The target here is the Co2+/Mg2+ efflux protein ApaG from Kordiimonas, and the chain shown may be only one domain of it. The binder is a nanobody (VHH). Both are numbered sequentially along the chains as shown, so the nanobody positions don't follow an antibody scheme.

Target sequence: MINHEETLMDGVLTFSDVTDGIRVSVQSYFLEGQSTPENGQFIWAYRIQIDNESTQTVRLLRRHWIITEGDGRVKEVTGDGVIGEQPHIEPGGRYIYTSGSPLGQPSGFMKGSYIMEDMNGQEFSVKIPTFSLDSPYSSRRIN

Starting binder sequence: EVQLVESGGGVVQPGGSLRLSCVASRITFGLIPVAWYRQTPGNQRDWLATIFLDIATYYADSVKGRFTVSRDNAKNTVYLQMNSLRPEDTALYYCRDLNRGYWGQGTLVTVSS

Here is the predicted structure of the unmutated complex.
Amino acid sequence: MINHEETLMDGVLTFSDVTDGIRVSVQSYFLEGQSTPENGQFIWAYRIQIDNESTQTVRLLRRHWIITEGDGRVKEVTGDGVIGEQPHIEPGGRYIYTSGSPLGQPSGFMKGSYIMEDMNGQEFSVKIPTFSLDSPYSSRRIN
Amino acid sequence: EVQLVESGGGVVQPGGSLRLSCVASRITFGLIPVAWYRQTPGNQRDWLATIFLDIATYYADSVKGRFTVSRDNAKNTVYLQMNSLRPEDTALYYCRDLNRGYWGQGTLVTVSS
Repeated sequence: MINHEETLMDGVLTFSDVTDGIRVSVQSYFLEGQSTPENGQFIWAYRIQIDNESTQTVRLLRRHWIITEGDGRVKEVTGDGVIGEQPHIEPGGRYIYTSGSPLGQPSGFMKGSYIMEDMNGQEFSVKIPTFSLDSPYSSRRIN
Repeated sequence: EVQLVESGGGVVQPGGSLRLSCVASRITFGLIPVAWYRQTPGNQRDWLATIFLDIATYYADSVKGRFTVSRDNAKNTVYLQMNSLRPEDTALYYCRDLNRGYWGQGTLVTVSS
């Protein structure tokens, strides 16, 4: 049995970028039922689809996230793999996963990179597109 | 400090079941992905399963259909239900906070007749 297979949803805002034939596409959703805005907790899921449009099998080794909250605070997350796994993605193959990010603000954005390994053991960086984290609790003050 | 504590290991016959628990201090599991791993002596830790909220679960092929990961946020606890256990499931089992990289100390599962 393969790991949980998903697809990106049609008609949903999608952020995408391509690096060296590796396409990264991201959709995010505000998780109202898991958020407690009165306590400053705002949670999003993000679903990421990685398409290997190159001619080599690649392995996702590590991730690096840069997370900016609506008040300008920045935090970084680094780690091995995604969701505990370092998947191999064959030419023409696809890998999809869902994870999440809590913020202390009702809005923000994320960007980052994956470090991939090619068939020769050479590491290379793949860009994760900047995507927004929006919620119904966002407010803008105009003076 | 953050600590992860696994429990529920023990000795069980082949075909049996066990439920492991992972309890965290000073962090809330409801906001982060949590994974289970296992390790036999002389080998690296093998990933088994990951849970993120009630949204996503992922399983290694070797345990799919036999193991189920779940959570109870009120108890700040993640569980691994292991069914149809086999002798090759004998290992030290760990949970891991995937955002911060914390590990528990492990709980031993032995499957033997």

The site is mostly β-strand, with loops at its edge. It offers greasy side chains (Ile43, Ala45, Ile83, Pro102), small residues with exposed backbone (Thr98, Ser99, Gly100), and a few polar or charged groups such as Gln34, Arg63 and Glu85. In the starting model, the binder's CDR2 does much of the work: Phe52 lies against Ala45, Ser99 and Gly100, Tyr58 reaches His4, Ile83 and Tyr97, and Thr50 hydrogen-bonds to the backbone of Ile83. CDR1 contributes Leu31 against Ile43, and CDR3 contributes Leu98 near Ile83 and Gly84.

Everything below, structures and binding effects alike, is a computed estimate that would need experimental confirmation. Each candidate is compared with the baseline, meaning the best design so far.

The first candidate is Leu31→Ile/Phe52→Leu. In the binder's CDR1, Leu31 touches target Ile43; in CDR2, Phe52 covers Ala45, Ser99 and Gly100. With both substitutions in place, the binder is predicted to underperform the baseline, which stays as it was. The model gives no reliable placement for either new side chain. Losing the aromatic ring at 52 may contribute, but the pair can't be separated.

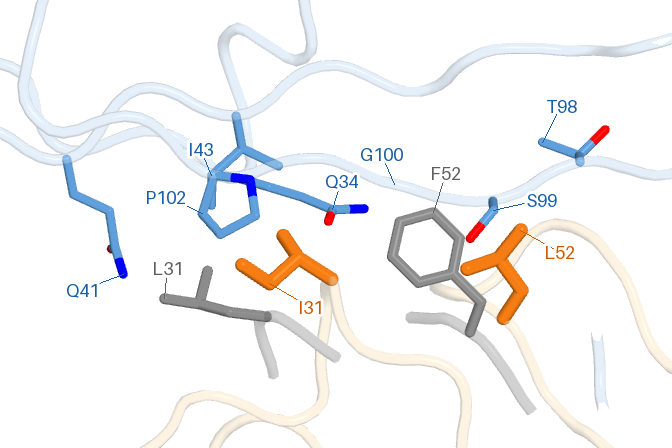
Close-up of Leu31→Ile/Phe52→Leu near target residues Ile43, Ser99 and Gly100, with the old side chains gray, the new ones orange and the target blue. Each close-up shows one of several predicted models, with close polar atoms joined by dashes; only those that persist from model to model count as bonds in the text.

The next candidate is Gly30→Pro/Asp54→Glu. Gly30 in CDR1 has no steady contact with the target, while Asp54 in CDR2 hydrogen-bonds to Gln34. This pair is predicted to boost affinity, and it becomes the new baseline. Pro30 now rests on Ile43, and the unchanged Phe52 picks up Thr98. Glu54 loses the Gln34 bond and Leu98 loses Gly84. The added greasy contact at 30 probably helps, though the two substitutions were never split.

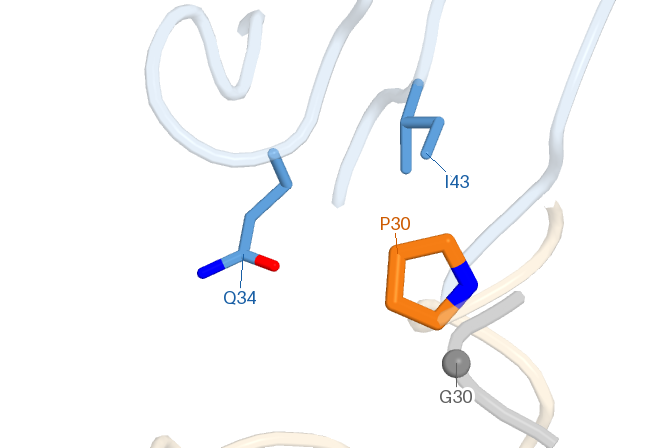
Close-up of Gly30→Pro, with target residues Gln34 and Ile43.

Now Thr28→Asn/Phe52→Trp. Thr28 in CDR1 only grazes Gln41, and Phe52 sits against Ala45, Thr98, Ser99 and Gly100. In summary, a large predicted setback, so the baseline is kept. Neither new residue is placed with confidence. Tryptophan is bulkier than phenylalanine and may not fit here, but Asn28 could share the blame.

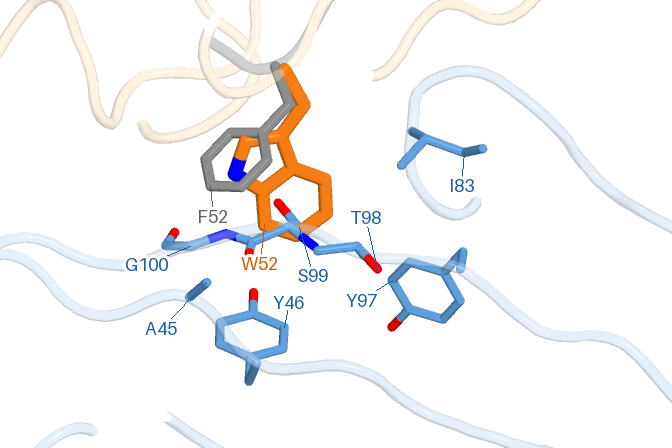
Close-up of Phe52→Trp laid onto the earlier design's pose, with target residues Ala45, Thr98, Ser99 and Gly100.

Tyr58→Phe/Tyr59→Gln stays in CDR2. Tyr58 hydrogen-bonds to the target's Glu6 and to the backbone of Thr98, and also contacts Ile83; Tyr59 just brushes Asn3. This version is predicted to bind the target far more loosely, and it is dropped. The model can't settle the new side chains. Phe58 keeps the ring but has no hydroxyl, so it can't make the tyrosine's hydrogen bonds, a likely part of the loss.

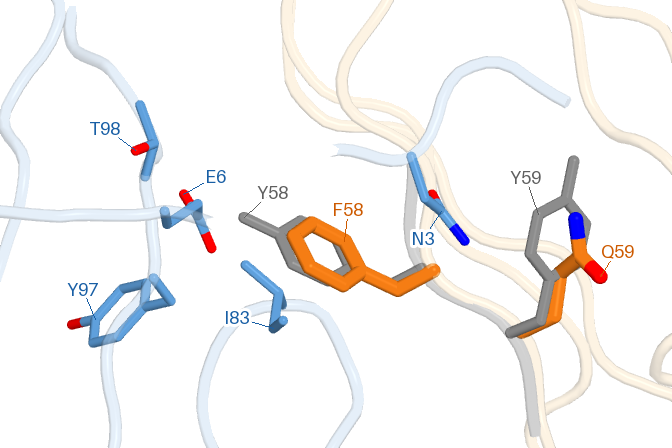
Close-up of Tyr58→Phe/Tyr59→Gln laid onto the earlier design's pose, with target residues Asn3, Glu6, Ile83 and Thr98.

Ile55→Lys is a single substitution at a CDR2 residue that rests on the target's Leu31. Once it is introduced, the interaction is predicted to weaken greatly, and the baseline stands. Lys55 has no dependable position in the model. A charged side chain is a poor match for a greasy neighbor like Leu31, which plausibly explains the drop.

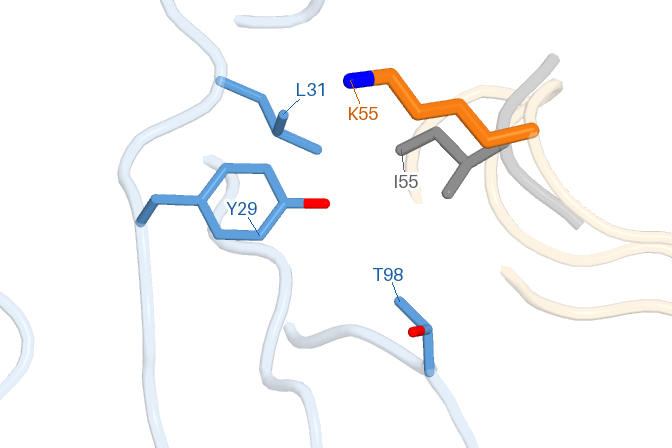
Close-up of Ile55→Lys laid onto the earlier design's pose, with target residues Tyr29, Leu31 and Thr98.

Tyr58→Arg tests position 58 alone, against the same bonds to Glu6 and the Thr98 backbone and the same contact with Ile83. The predicted affinity trails that of the baseline by a wide margin, so the substitution isn't kept. Arg58's placement is uncertain. Its positive charge might have been expected to suit Glu6, but that evidently doesn't make up for losing the tyrosine.

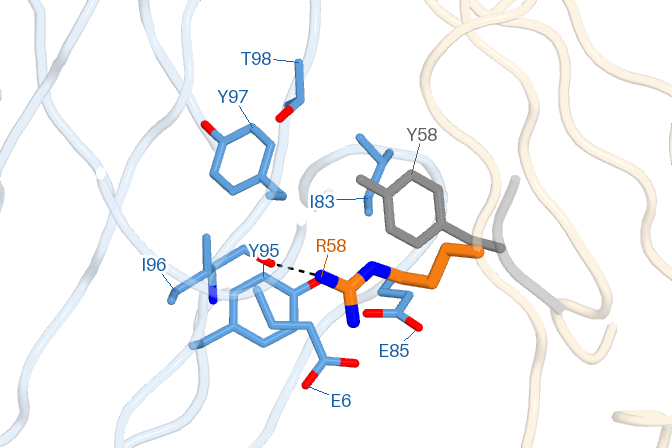
Close-up of Tyr58→Arg, with target residues Glu6, Ile83, Tyr97 and Thr98.

Tyr58→Asn/Tyr59→Ala replaces the same two neighbors, Tyr58 with its Glu6, Ile83 and Thr98 contacts and Tyr59 with its light touch on Asn3. With these in place, the binder is predicted to fall far short of the baseline, which carries on unchanged. No trustworthy pose emerges for either. Asn58 is polar but small and has no ring, so it probably can't cover what tyrosine covers.

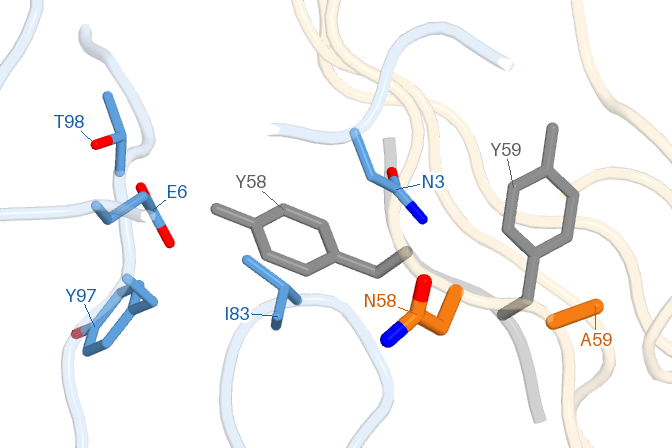
Close-up of Tyr58→Asn/Tyr59→Ala laid onto the earlier design's pose, with target residues Asn3, Glu6, Ile83 and Thr98.

Ile32→Leu is a subtle swap in CDR1, between two side chains of the same size and greasiness but different branching. Ile32 makes no steady contact with the target. The substitution is predicted to boost affinity by a large step, and it is the new baseline. Leu32 now meets Ile43, Ser101 and Pro102, and Leu98 regains Gly84. The likely reason is that leucine's shape reaches a greasy patch that isoleucine misses.

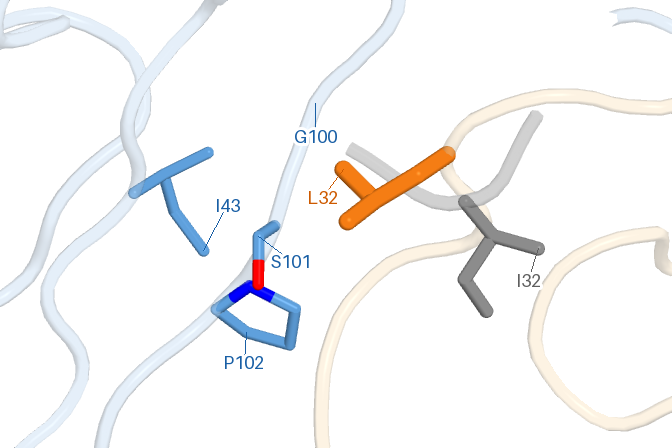
Close-up of Ile32→Leu, with target residues Ile43, Gly100, Ser101 and Pro102.

Phe29→Leu/Tyr58→Glu pairs CDR1 with CDR2. Phe29 lies on Gln41 and Pro102; Tyr58 bonds to Glu6 and the Thr98 backbone and touches Ile83 and Tyr97. In summary, a severe predicted setback, and the baseline remains. Neither replacement is confidently placed. Glu58 would put a negative charge near the target's own Glu6, a plausible source of repulsion, though Leu29 may add to the damage.

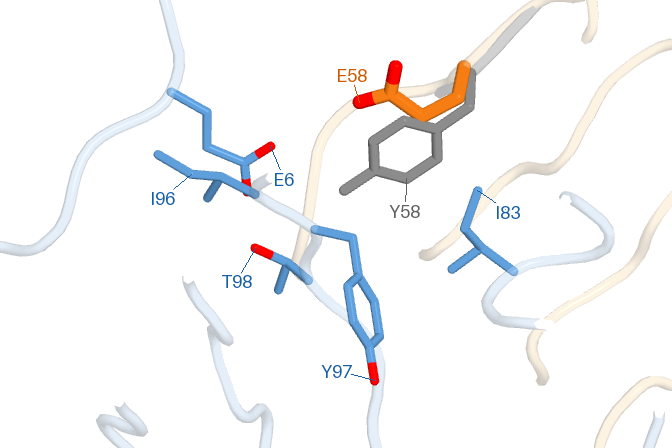
Close-up of Tyr58→Glu laid onto the earlier design's pose, with target residues Glu6, Ile83, Tyr97 and Thr98.

Phe29→Tyr/Leu32→Ile changes two CDR1 residues: Phe29, on Gln41 and Pro102, and Leu32, on Ile43, Ser101 and Pro102. It is predicted to bind much more loosely than the baseline, and it is set aside. The model is unsure of both side chains. Restoring isoleucine at 32 gives up the substitution that helped on its own, so that probably accounts for some of the loss; the effect of Tyr29 is unclear.

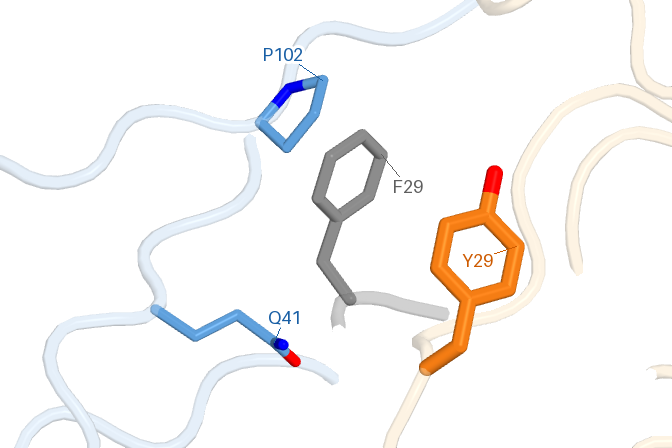
Close-up of Phe29→Tyr, with target residues Gln41 and Pro102.

Leu98→Tyr is in CDR3. Leu98 contacts Ile83 and Gly84, and its backbone hydrogen-bonds to Arg63. Once tyrosine is introduced, the interaction is predicted to weaken drastically, leaving the baseline in place. Tyr98 gets no firm placement. Its bulk may be too much for this spot.

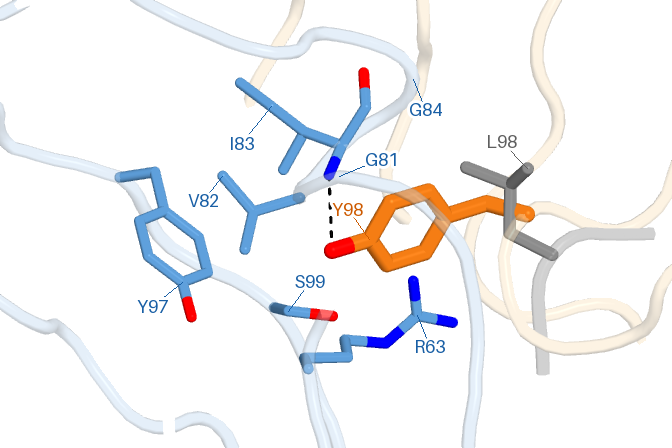
Close-up of Leu98→Tyr, with target residues Arg63, Ile83 and Gly84.

Pro33→Glu/Asn99→Gln joins CDR1 and CDR3. Pro33 barely meets Ser99, while Asn99 hydrogen-bonds to the backbone of Gly100. The predicted affinity exceeds that of the baseline, and this pair is carried forward. Glu33 contacts Ile83 and hydrogen-bonds to Ser99, and Gln99 keeps the Gly100 bond. Elsewhere Tyr37 gains Gly84 and Leu32 loses Ser101. The new polar contact at 33 is a reasonable explanation, but the pair shares the credit.

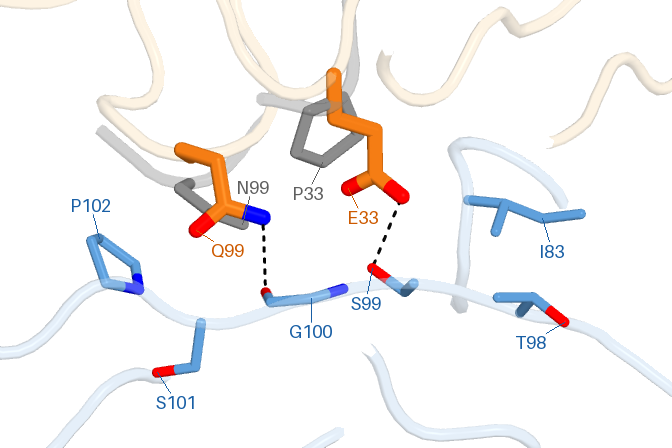
Close-up of Pro33→Glu/Asn99→Gln, with target residues Ile83, Ser99 and Gly100.

Glu33→Met then changes position 33 by itself, where Glu33 touches Ile83 and hydrogen-bonds to Ser99. With methionine in place, the binder is predicted to do worse than the baseline, so Glu33 stays. Met33 still contacts both Ile83 and Ser99, but the hydrogen bond is gone. That loss is the likely reason, since methionine is greasy and can't replace it.

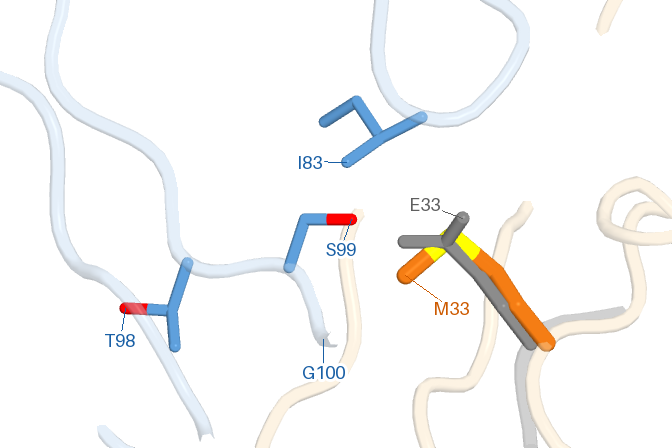
Close-up of Glu33→Met, with target residues Ile83, Thr98, Ser99 and Gly100.

Thr50→Trp/Tyr58→Leu is a CDR2 pair. Thr50 touches Ile83 and bonds to its backbone; Tyr58 bonds to Glu6 and the Thr98 backbone and contacts Ile83 and Tyr97. The pair is predicted to compromise affinity badly, and the baseline is retained. Neither side chain has a credible pose. Neither replacement can make the full set of polar contacts it displaces, but their shares can't be told apart.

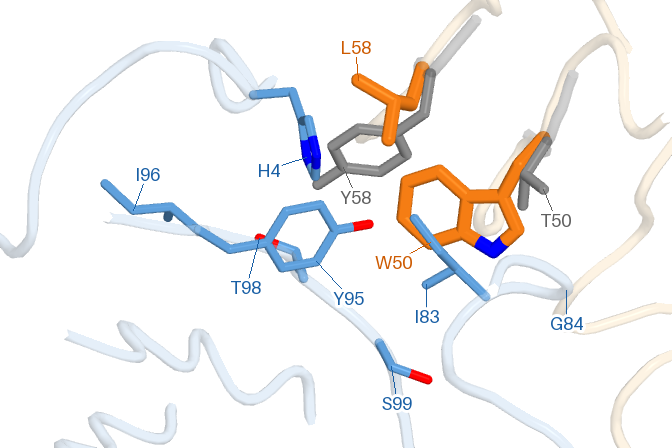
Close-up of Thr50→Trp/Tyr58→Leu, with target residues Ile83, Tyr95, Ile96 and Thr98.

Leu98→Thr returns to CDR3, where Leu98 now contacts Ile83 and Gly84. In summary, a predicted improvement, and the new baseline. Thr98 gives up both of those contacts, while its backbone hydrogen-bonds to Arg63. Gln99 gains a bond to Ser99, and Trp47 loses one to the Ile83 backbone. A smaller side chain may simply sit better here, which also fits the poor showing of tyrosine.

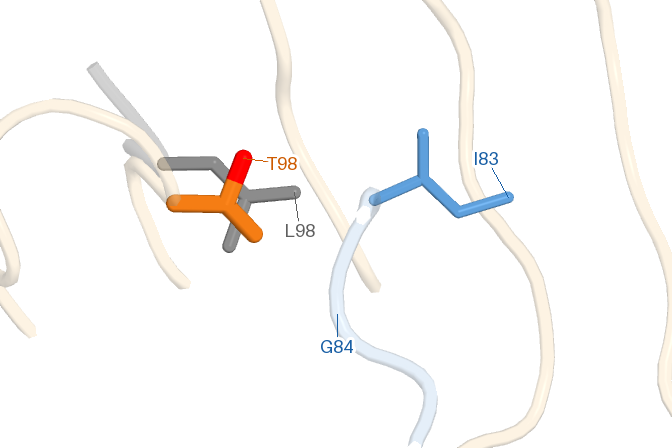
Close-up of Leu98→Thr, with target residues Ile83 and Gly84.

Glu54→Ala/Thr57→Asn touches the edge of CDR2. Glu54 scarcely meets Met1, and Thr57 only skims Ile2 and Asn3. The candidate is predicted to bind about as well as the baseline, which isn't replaced. Ala54 has no steady contact, and Asn57 lightly touches Ile2 and His4. With so little contact before or after, a small effect is unsurprising.

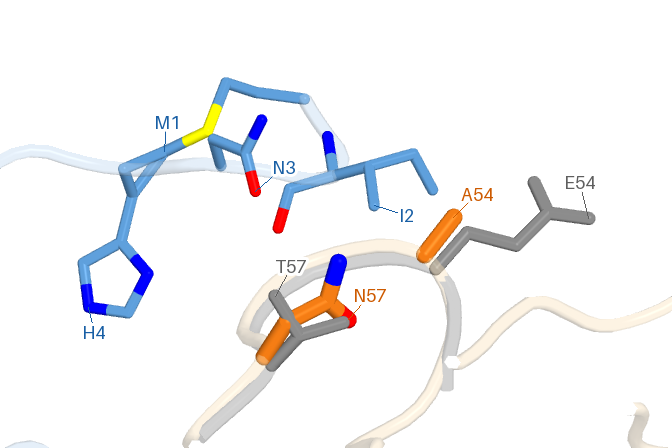
Close-up of Glu54→Ala/Thr57→Asn, with target residues Met1, Ile2, Asn3 and His4.

Leu53→Val/Tyr58→Ile is also in CDR2. Leu53 rests on Gln34, and Tyr58 has its bonds to Glu6 and the Thr98 backbone plus contacts with Glu6, Ile83 and Tyr97. Once both are introduced, the interaction is predicted to weaken sharply, and the baseline holds. Val53 keeps Gln34, but Ile58 makes only faint contact with Ile83, Tyr95 and Ile96. A few new contacts by Phe52, Ala56 and Thr98 don't compensate. The lost hydrogen bonds at 58 look like the main suspect.

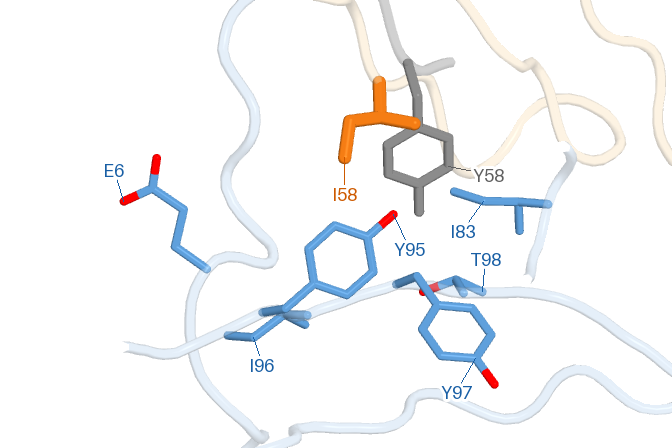
Close-up of Tyr58→Ile, with target residues Glu6, Ile83, Tyr97 and Thr98.

Glu33→Pro/Gln99→Asn restores the starting residues at both positions. Glu33 contacts Ile83 and bonds to Ser99; Gln99 bonds to Ser99 and to the Gly100 backbone. The predicted affinity falls far below that of the baseline, which is unchanged. Pro33 only grazes Ser99, and Asn99 keeps just the Gly100 bond, although Tyr58 gains His4. Fewer polar contacts with Ser99 probably matter, with the blame again shared.

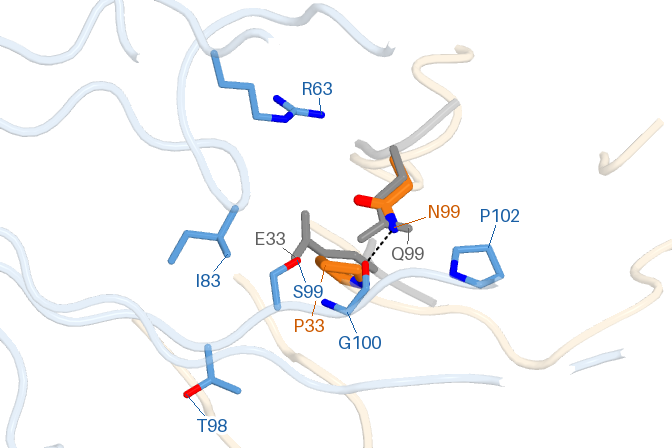
Close-up of Glu33→Pro/Gln99→Asn, with target residues Ile83, Ser99 and Gly100.

That leaves the Leu98→Thr candidate as the overall best, predicted to bind far better than the start. It carries Gly30→Pro, Ile32→Leu, Pro33→Glu, Asp54→Glu, Leu98→Thr and Asn99→Gln.

Final binder sequence: EVQLVESGGGVVQPGGSLRLSCVASRITFPLLEVAWYRQTPGNQRDWLATIFLEIATYYADSVKGRFTVSRDNAKNTVYLQMNSLRPEDTALYYCRDTQRGYWGQGTLVTVSS

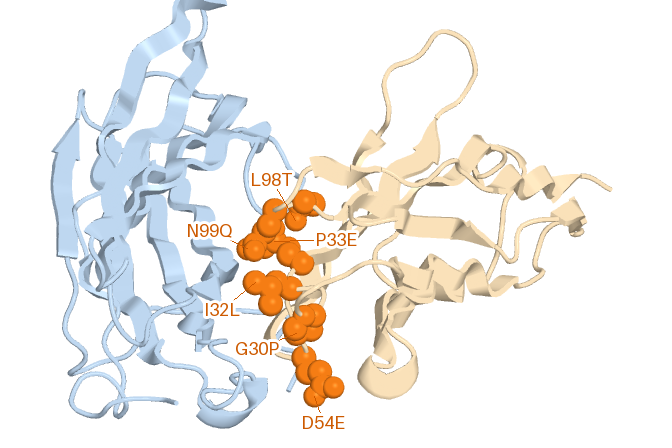
The whole final complex, with the target pale blue, the binder pale orange, and the side chains that differ from the start as orange spheres.

So what does this target want from a binder? The predictions favor keeping Tyr58 above all: every replacement tried, whether greasy, charged or small and polar, is far worse, and arginine shows this on its own. It supplies a ring plus hydrogen bonds to Glu6 and the Thr98 backbone. Position 32 wants leucine, against Ile43 and Pro102. Position 33 wants a side chain that can hydrogen-bond to Ser99, as glutamate does, and position 98 favors compact threonine over leucine, with bulky tyrosine best avoided. Position 55 should stay greasy beside Leu31; lysine is heavily penalized.

Other lessons are softer, because the substitutions came in pairs. Phenylalanine looks best at 52, since neither leucine nor tryptophan is favored, and keeping Phe29 and Thr50 seems prudent. Proline at 30 and glutamine at 99 belong to winning pairs without separate proof. Positions 54 and 57 appear tolerant, so they offer little to gain from the changes tried here.